# Reading a nanobody interface with a C39 peptidase domain protein

The target is a peptidase C39 domain-containing protein from Desulfovibrionaceae, possibly a single domain of it: MVMERVIQENATGCGLACVAMVARVPYAEVRSLAVEHLGFDSIGPFYTDLDDLRYMLDWYGYGVLRWTPFKSYDSVSPLCVLEIERSGIYNHWVLLIKCALDRYVLDPFPDVKTERRRDWWRLRPISYANIIKL

The starting binder is this nanobody, numbered sequentially rather than by an antibody scheme: QVQLVESGGGLVQAGGSLRLSCAASGSIPSMNVMGWYRQAPGKQRELVAAIYDTGKARYADSVKGRFTISRDNAKNTVYLQMNSLKPGDTAVYYCNLFFRRDGEPYDYWGQGTQVTVSS

Co-folded model of the target and the binder:
Amino acid sequence: MVMERVIQENATGCGLACVAMVARVPYAEVRSLAVEHLGFDSIGPFYTDLDDLRYMLDWYGYGVLRWTPFKSYDSVSPLCVLEIERSGIYNHWVLLIKCALDRYVLDPFPDVKTERRRDWWRLRPISYANIIKL
Amino acid sequence: QVQLVESGGGLVQAGGSLRLSCAASGSIPSMNVMGWYRQAPGKQRELVAAIYDTGKARYADSVKGRFTISRDNAKNTVYLQMNSLKPGDTAVYYCNLFFRRDGEPYDYWGQGTQVTVSS
């Protein structure tokens, strides 16, 4: 199954976009869930932590396993969210996909022009959480 | 079937405090969200606060610093401590419980409890 990149529609919405990619739903649908049920303000900010991701993905039938410090790409599951260190106050969420013949990142940040980033060695992940289908 | 029973509403002077409670009965998954919403006459229902089973909470801007949501997971009960009440807080307050079971979403509401803040 091929996973399609979703570009975040809010500056703070990278976590929402990661949920949209996994769940294969529009970004705006995930934003509505956050606002209607999880207490997010309708105009944001939409920063998400692992509890937020866990609840949103559970809504769509996906489990998010325990937050784990990042050590290597060899130790993560075939589907996970990565927390990427950025300069400034807030970190960034991206989606990592590993399969037998490929490893790529779907980055929802609009300035990233590549649909599937294969330069994953240039990222600075600090943590991850594996995603499973429930 | 899940039922929600609110209590603790009433009449209070501006600047005063009230504590709302909502007990949920029935079979409830451990992973759930409880919350409080309110509706004033002629207005749309609005979120006041939501709390995950983990204790993580979010608040509407209009109540931040004045209201505190908390929960007791052993009792499946959510509380709303309302301090520094203003006439604009006058509304019917509704308890909400939201979860997913067997691939289906469930969204339960209480009957509501009136809070009236006099000036």

The target's site is largely helical, with Leu33, His37, Leu38, Tyr55, Trp59 and Tyr60 lying among charged residues such as Asp51, Asp52, Arg54 and Asp58. Its loops contribute Gly39, Phe40 and Asp49.

Every structure and binding verdict here comes from computation, not experiment. Each design is compared with the parent, meaning the best design so far.

## 1. R101L

Q: The binder's Arg101, in CDR3, has no lasting contact with the target. What does R101L do?

A: It is predicted to diminish binding, and the complex cannot be modelled reliably. The contacts offer no explanation.

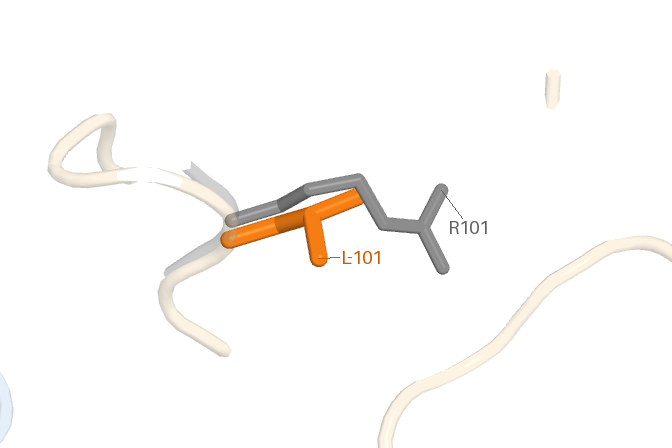
R101L, with the old side chain gray and the new one orange; target residues, blue in these close-ups, are too distant to appear. Throughout, dashed lines are the polar contacts of just the one model drawn; the text goes by what most predictions agree on, which may be fewer bonds.

## 2. V33L

Q: Val33, in the binder's CDR1, rests against target Tyr55. How does the longer side chain of V33L fare?

A: Predicted binding diminishes, with no dependable placement for the binder. Leucine may fit poorly in the space valine occupies.

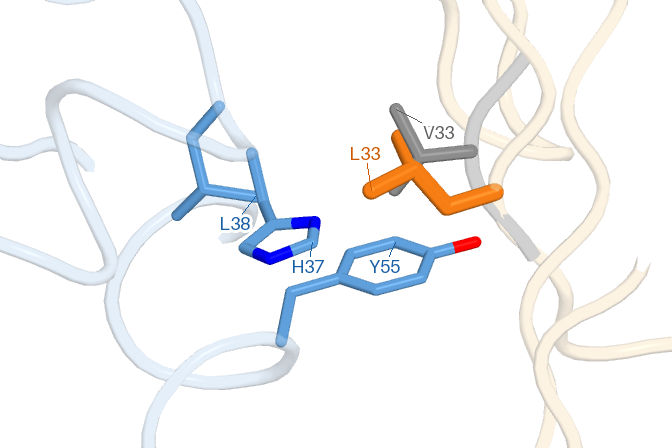
V33L with target His37, Leu38 and Tyr55.

## 3. R58F

Q: The binder's Arg58, in CDR2, forms a salt bridge with target Asp52, hydrogen-bonds to the Leu38 backbone and lies along Gly39 and Phe40. What follows from R58F?

A: The edit is predicted to diminish binding sharply, leaving the arrangement uncertain. Phenylalanine offers neither charge nor a side-chain hydrogen-bond donor, which probably accounts for the loss.

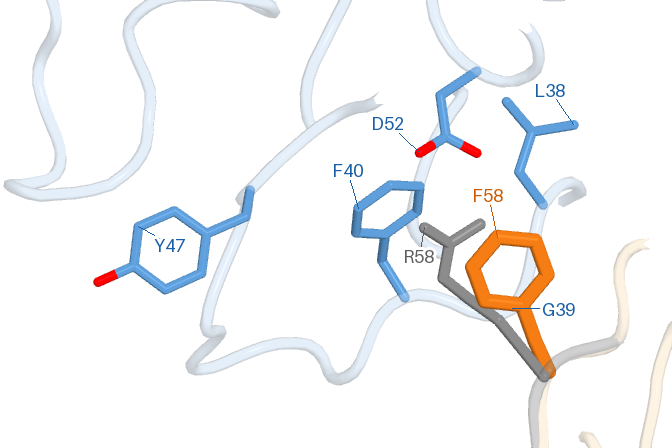
R58F, laid onto the parent's pose, with target Leu38, Gly39, Phe40, Tyr47 and Asp52.

## 4. R100N

Q: In CDR3, binder Arg100 hydrogen-bonds to the backbone of target Asp58 and Trp59 and touches Trp59 and Tyr60. What about R100N?

A: Binding is expected to diminish, and no trustworthy complex emerges. Asparagine's polar amide may be a poor neighbor for these aromatic rings.

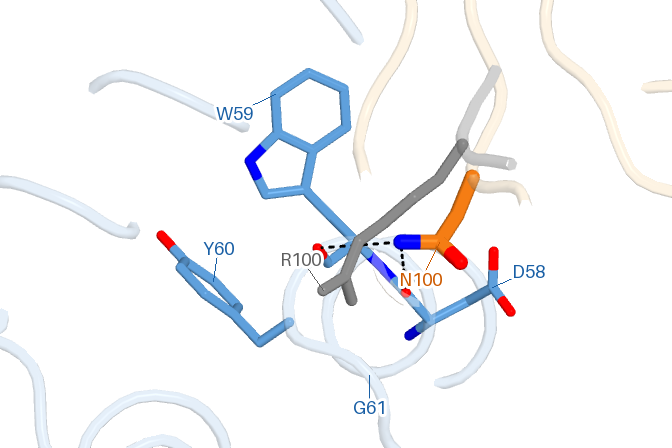
R100N with target Asp58, Trp59, Tyr60 and Gly61.

## 5. F98T

Q: The binder's Phe98, also in CDR3, sits against target His37 and Trp59. What happens with F98T?

A: Predicted binding diminishes greatly, and the binder's position becomes unclear. Small, polar threonine probably cannot cover those rings as phenylalanine does.

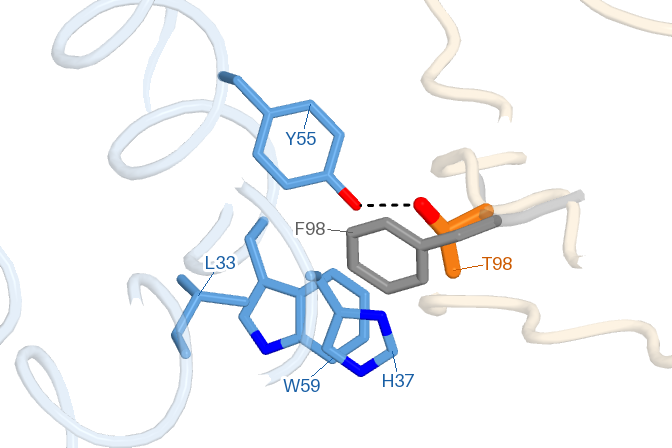
F98T with target Leu33, His37, Tyr55 and Trp59.

## 6. T54I

Q: Binder Thr54, in CDR2, touches and hydrogen-bonds to target Asp51. How does T54I compare?

A: It is predicted to boost binding and becomes the parent. Ile54 still touches Asp51, without the hydrogen bond. Binder Ala50 gains contact with target Leu38, while binder Asn32 and Asp53 lose backbone hydrogen bonds to target Tyr55. Better nonpolar packing may outweigh these losses.

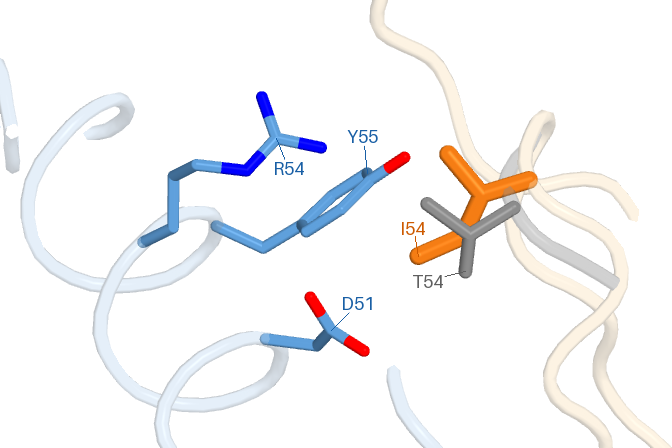
T54I with target Asp51, Arg54 and Tyr55.

## 7. A50L

Q: Ala50, in the binder's CDR2, now touches target Leu38. What does A50L bring?

A: The prediction is diminished binding, so alanine stays. Leu50 reaches target Gly39 as well as Leu38, but its bulk may crowd the interface. More contact need not mean a better fit.

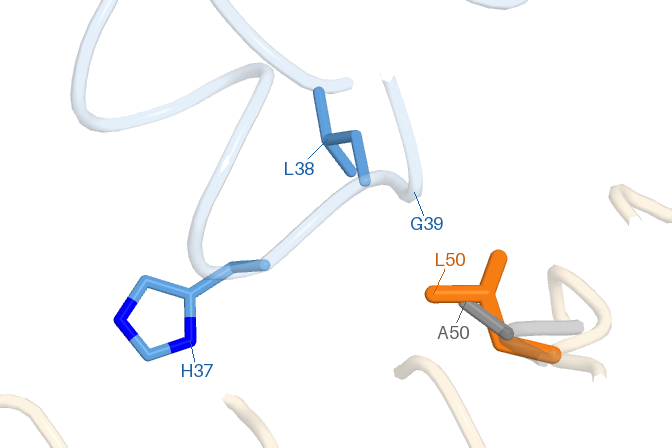
A50L with target His37, Leu38 and Gly39.

## 8. R100K

Q: In this parent, binder Arg100 touches target Trp59 and hydrogen-bonds to its backbone. What is the effect of R100K, which keeps the charge?

A: It is predicted to diminish binding, although lysine preserves those interactions. Elsewhere, binder Asp53 regains its backbone bond to target Tyr55, and binder Phe98 and Pro105 meet target Leu33 and Trp59, respectively. However, target Leu38 loses its contact with binder Ala50 and its hydrogen bond from Arg58, which may be the cost.

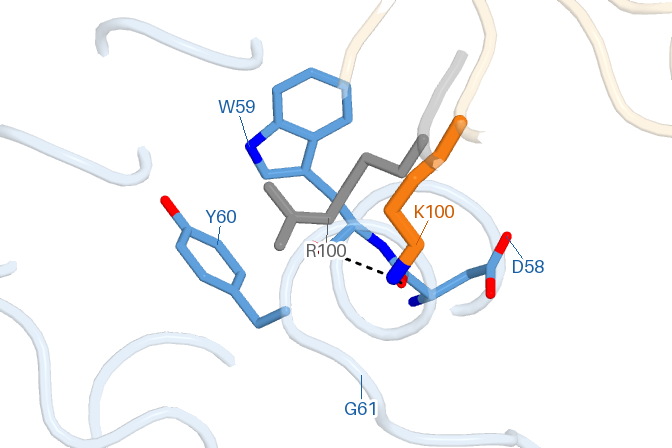
R100K with target Asp58, Trp59, Tyr60 and Gly61.

## 9. Y52N

Q: The binder's Tyr52, in CDR2, nestles among target Leu38, Asp51 and Tyr55 and hydrogen-bonds to Asp52. Where does Y52N lead?

A: Binding is predicted to diminish steeply, with no reliable model of the complex. Asparagine can hydrogen-bond, but probably lacks the ring's reach and surface.

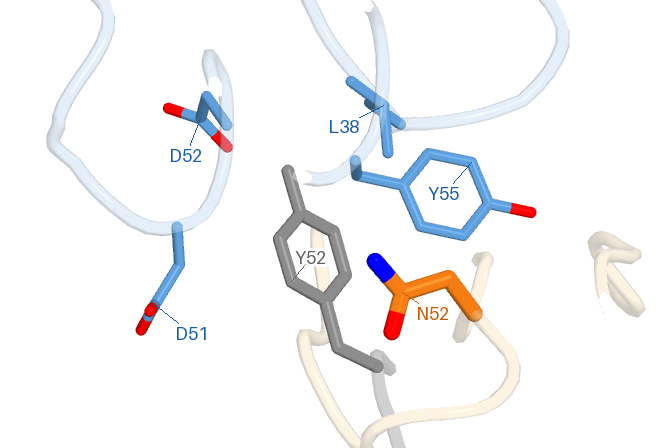
Y52N with target Leu38, Asp51, Asp52 and Tyr55.

## 10. R58K

Q: Binder Arg58 pairs with target Asp52, bonds to the Leu38 backbone and touches Leu38, Gly39 and Phe40. How does R58K fare?

A: Expected binding diminishes, and arginine stays. Lysine retains the salt bridge and the Gly39 and Phe40 contacts but lets go of Leu38, as does binder Ala50. Binder Phe98 and Pro105 pick up target Leu33 and Trp59, respectively. Charge seems to be only part of arginine's job, since its branched tip also reaches the backbone.

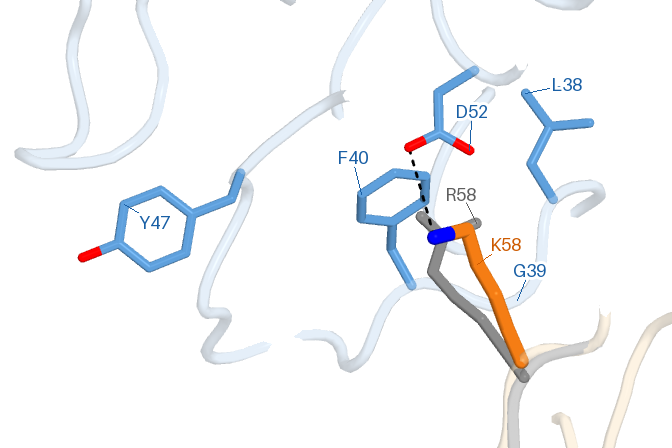
R58K with target Leu38, Gly39, Phe40, Tyr47 and Asp52.

## 11. I54W

Q: The binder's Ile54 leans on target Asp51. What comes of I54W?

A: Tryptophan is predicted to diminish binding severely, and the docking becomes uncertain. Its ring system may be too large for a spot that accommodates threonine and isoleucine.

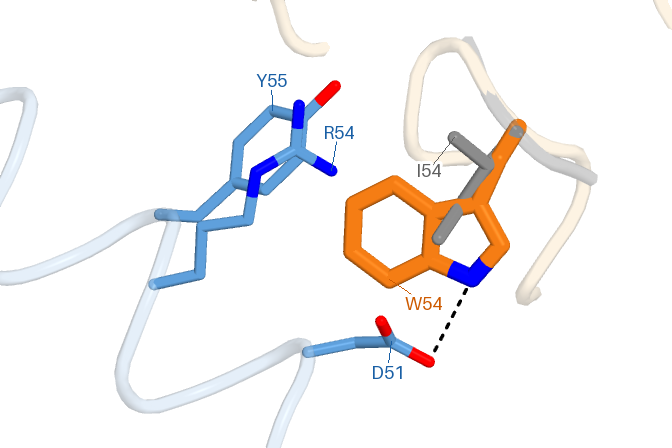
I54W with target Asp51, Arg54 and Tyr55.

## 12. R100F

Q: Binder Arg100 still contacts target Trp59 and bonds to its backbone. What does R100F do?

A: Predicted binding is essentially unchanged, so the parent stands. Phe100 touches target Leu33 and Trp59 without the hydrogen bond, while binder Val33 loses target Tyr55. Gains and losses may cancel.

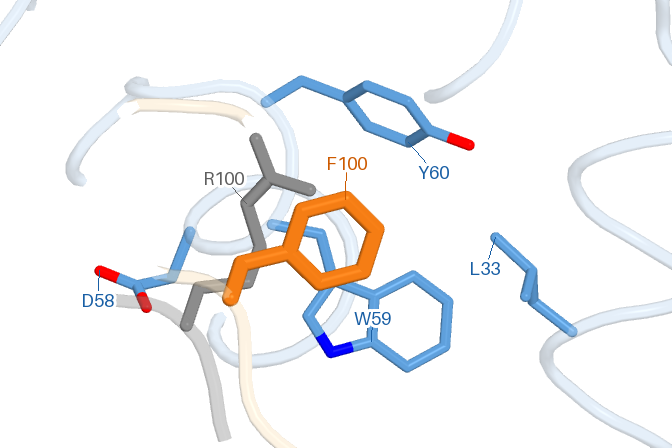
R100F with target Leu33, Asp58, Trp59 and Tyr60.

## 13. R100Y

Q: What if R100Y replaces that same binder arginine beside target Trp59?

A: This design is predicted to diminish binding. Tyr100 touches Trp59 but has neither arginine's hydrogen bond nor phenylalanine's Leu33 contact, so perhaps nothing compensates for the lost bond.

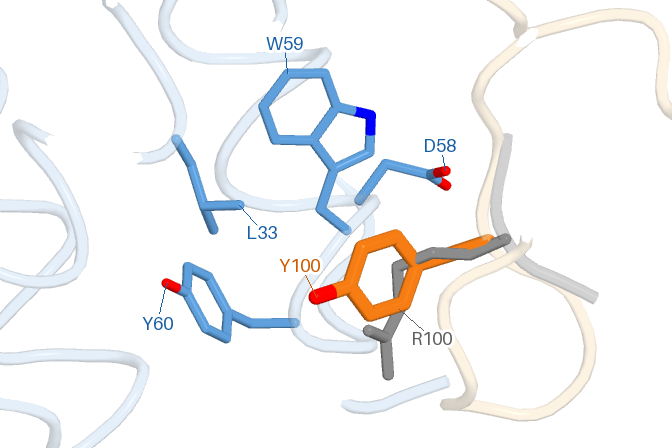
R100Y with target Leu33, Asp58, Trp59 and Tyr60.

## 14. Y52I

Q: Binder Tyr52 contacts target Leu38, Asp51 and Tyr55 and bonds to Asp52. What is the result of Y52I?

A: Predicted binding diminishes heavily, and the binder cannot be placed with confidence. Together with Y52N, this suggests that neither a smaller polar group nor a smaller nonpolar one replaces a ring tipped with a hydroxyl.

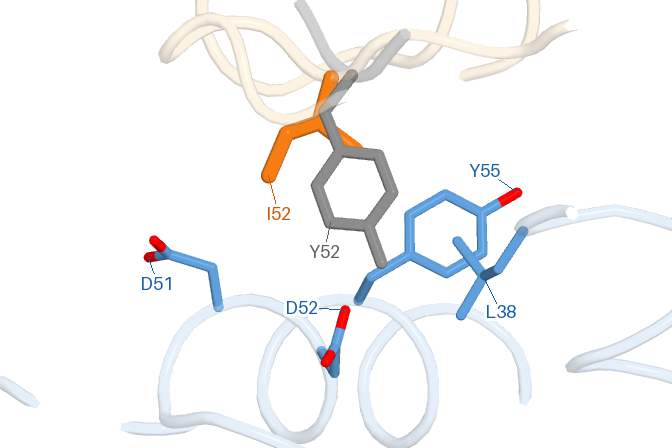
Y52I with target Leu38, Asp51, Asp52 and Tyr55.

## 15. R100A

Q: Binder Arg100 has its contact and backbone hydrogen bond with target Trp59. How does R100A compare?

A: Alanine is predicted to boost binding, and this design becomes the parent. Ala100 still touches Trp59, without the hydrogen bond. A methyl group may provide that contact without bulk or polar atoms to accommodate, though the contacts do not fully explain the order of the variants here.

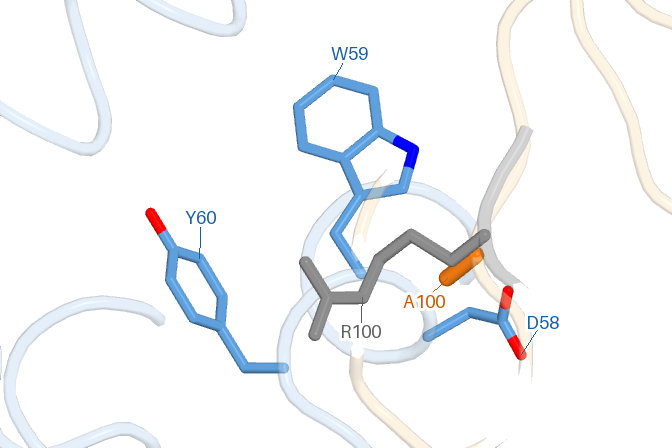
R100A with target Asp58, Trp59 and Tyr60.

## 16. P105K

Q: Pro105, in the binder's CDR3, has no persistent target contact in this parent. What happens with P105K?

A: The edit is predicted to boost binding and is carried forward. Lys105 lies against target Leu33 and Tyr60, with no salt bridge seen. Its long hydrocarbon stem probably extends the interface, and removing proline may also let the loop adjust.

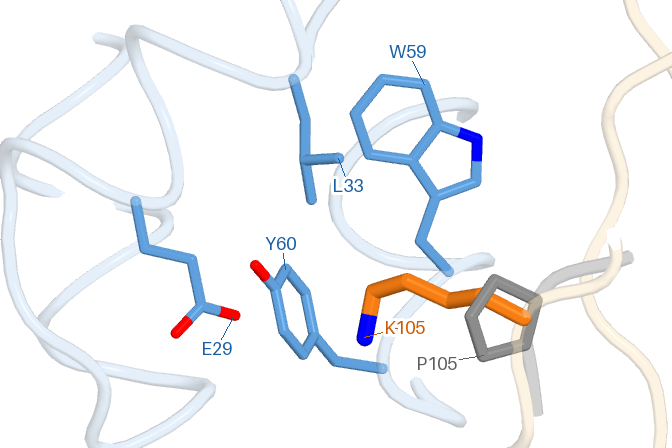
P105K with target Glu29, Leu33, Trp59 and Tyr60.

## 17. M31L

Q: The binder's Met31, in CDR1, touches target Arg54, Tyr55 and Asp58. What does M31L change?

A: Predicted binding holds about level, and methionine stays. Leucine meets the same residues, suggesting that either nonpolar side chain can cover this patch.

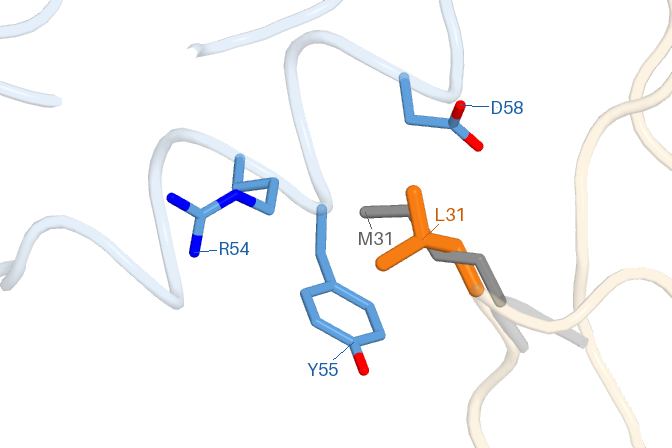
M31L with target Arg54, Tyr55 and Asp58.

## The resulting design

The best design combines T54I, R100A and P105K: QVQLVESGGGLVQAGGSLRLSCAASGSIPSMNVMGWYRQAPGKQRELVAAIYDIGKARYADSVKGRFTISRDNAKNTVYLQMNSLKPGDTAVYYCNLFFARDGEKYDYWGQGTQVTVSS

It is predicted to bind far better than the starting nanobody, and its interface is modelled with confidence.

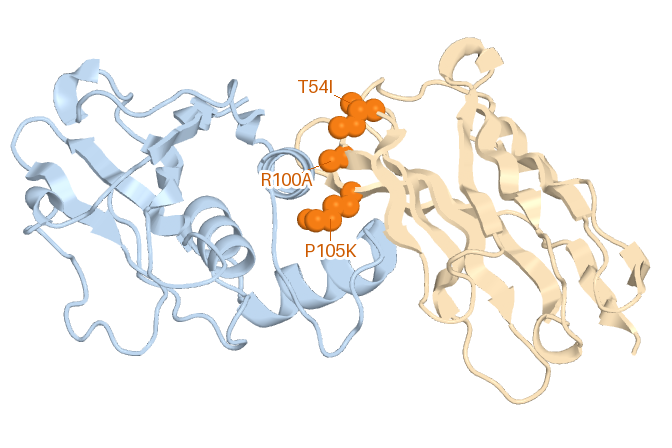
The final complex, with the target pale blue, the binder pale orange and the side chains that differ from the start as orange spheres.

## What this target wants

The predictions favor an interface carried by binder Tyr52, Arg58 and Phe98. Tyrosine fills the space by target Leu38 and Tyr55 while bonding to Asp52. Arginine links Asp52 to the Leu38 backbone, and phenylalanine covers target His37 and Trp59. Binder Lys56 adds salt bridges to target Asp49 and Asp52, and framework Tyr37 bonds to the target's Glu36 backbone, though neither is tested by an edit.

Around this core, the predictions favor modest nonpolar binder side chains: valine at 33, alanine at 50 and 100, isoleucine at 54, and methionine or leucine at 31. Lysine at 105 extends coverage to target Leu33 and Tyr60.

The modelled results argue against removing the rings at binder positions 52 and 98, replacing Arg58 even with lysine, adding bulk at 33, 50 or 54, or using asparagine, lysine or tyrosine at 100. They also favor keeping binder Arg101 over leucine, although it makes no steady contact with the target.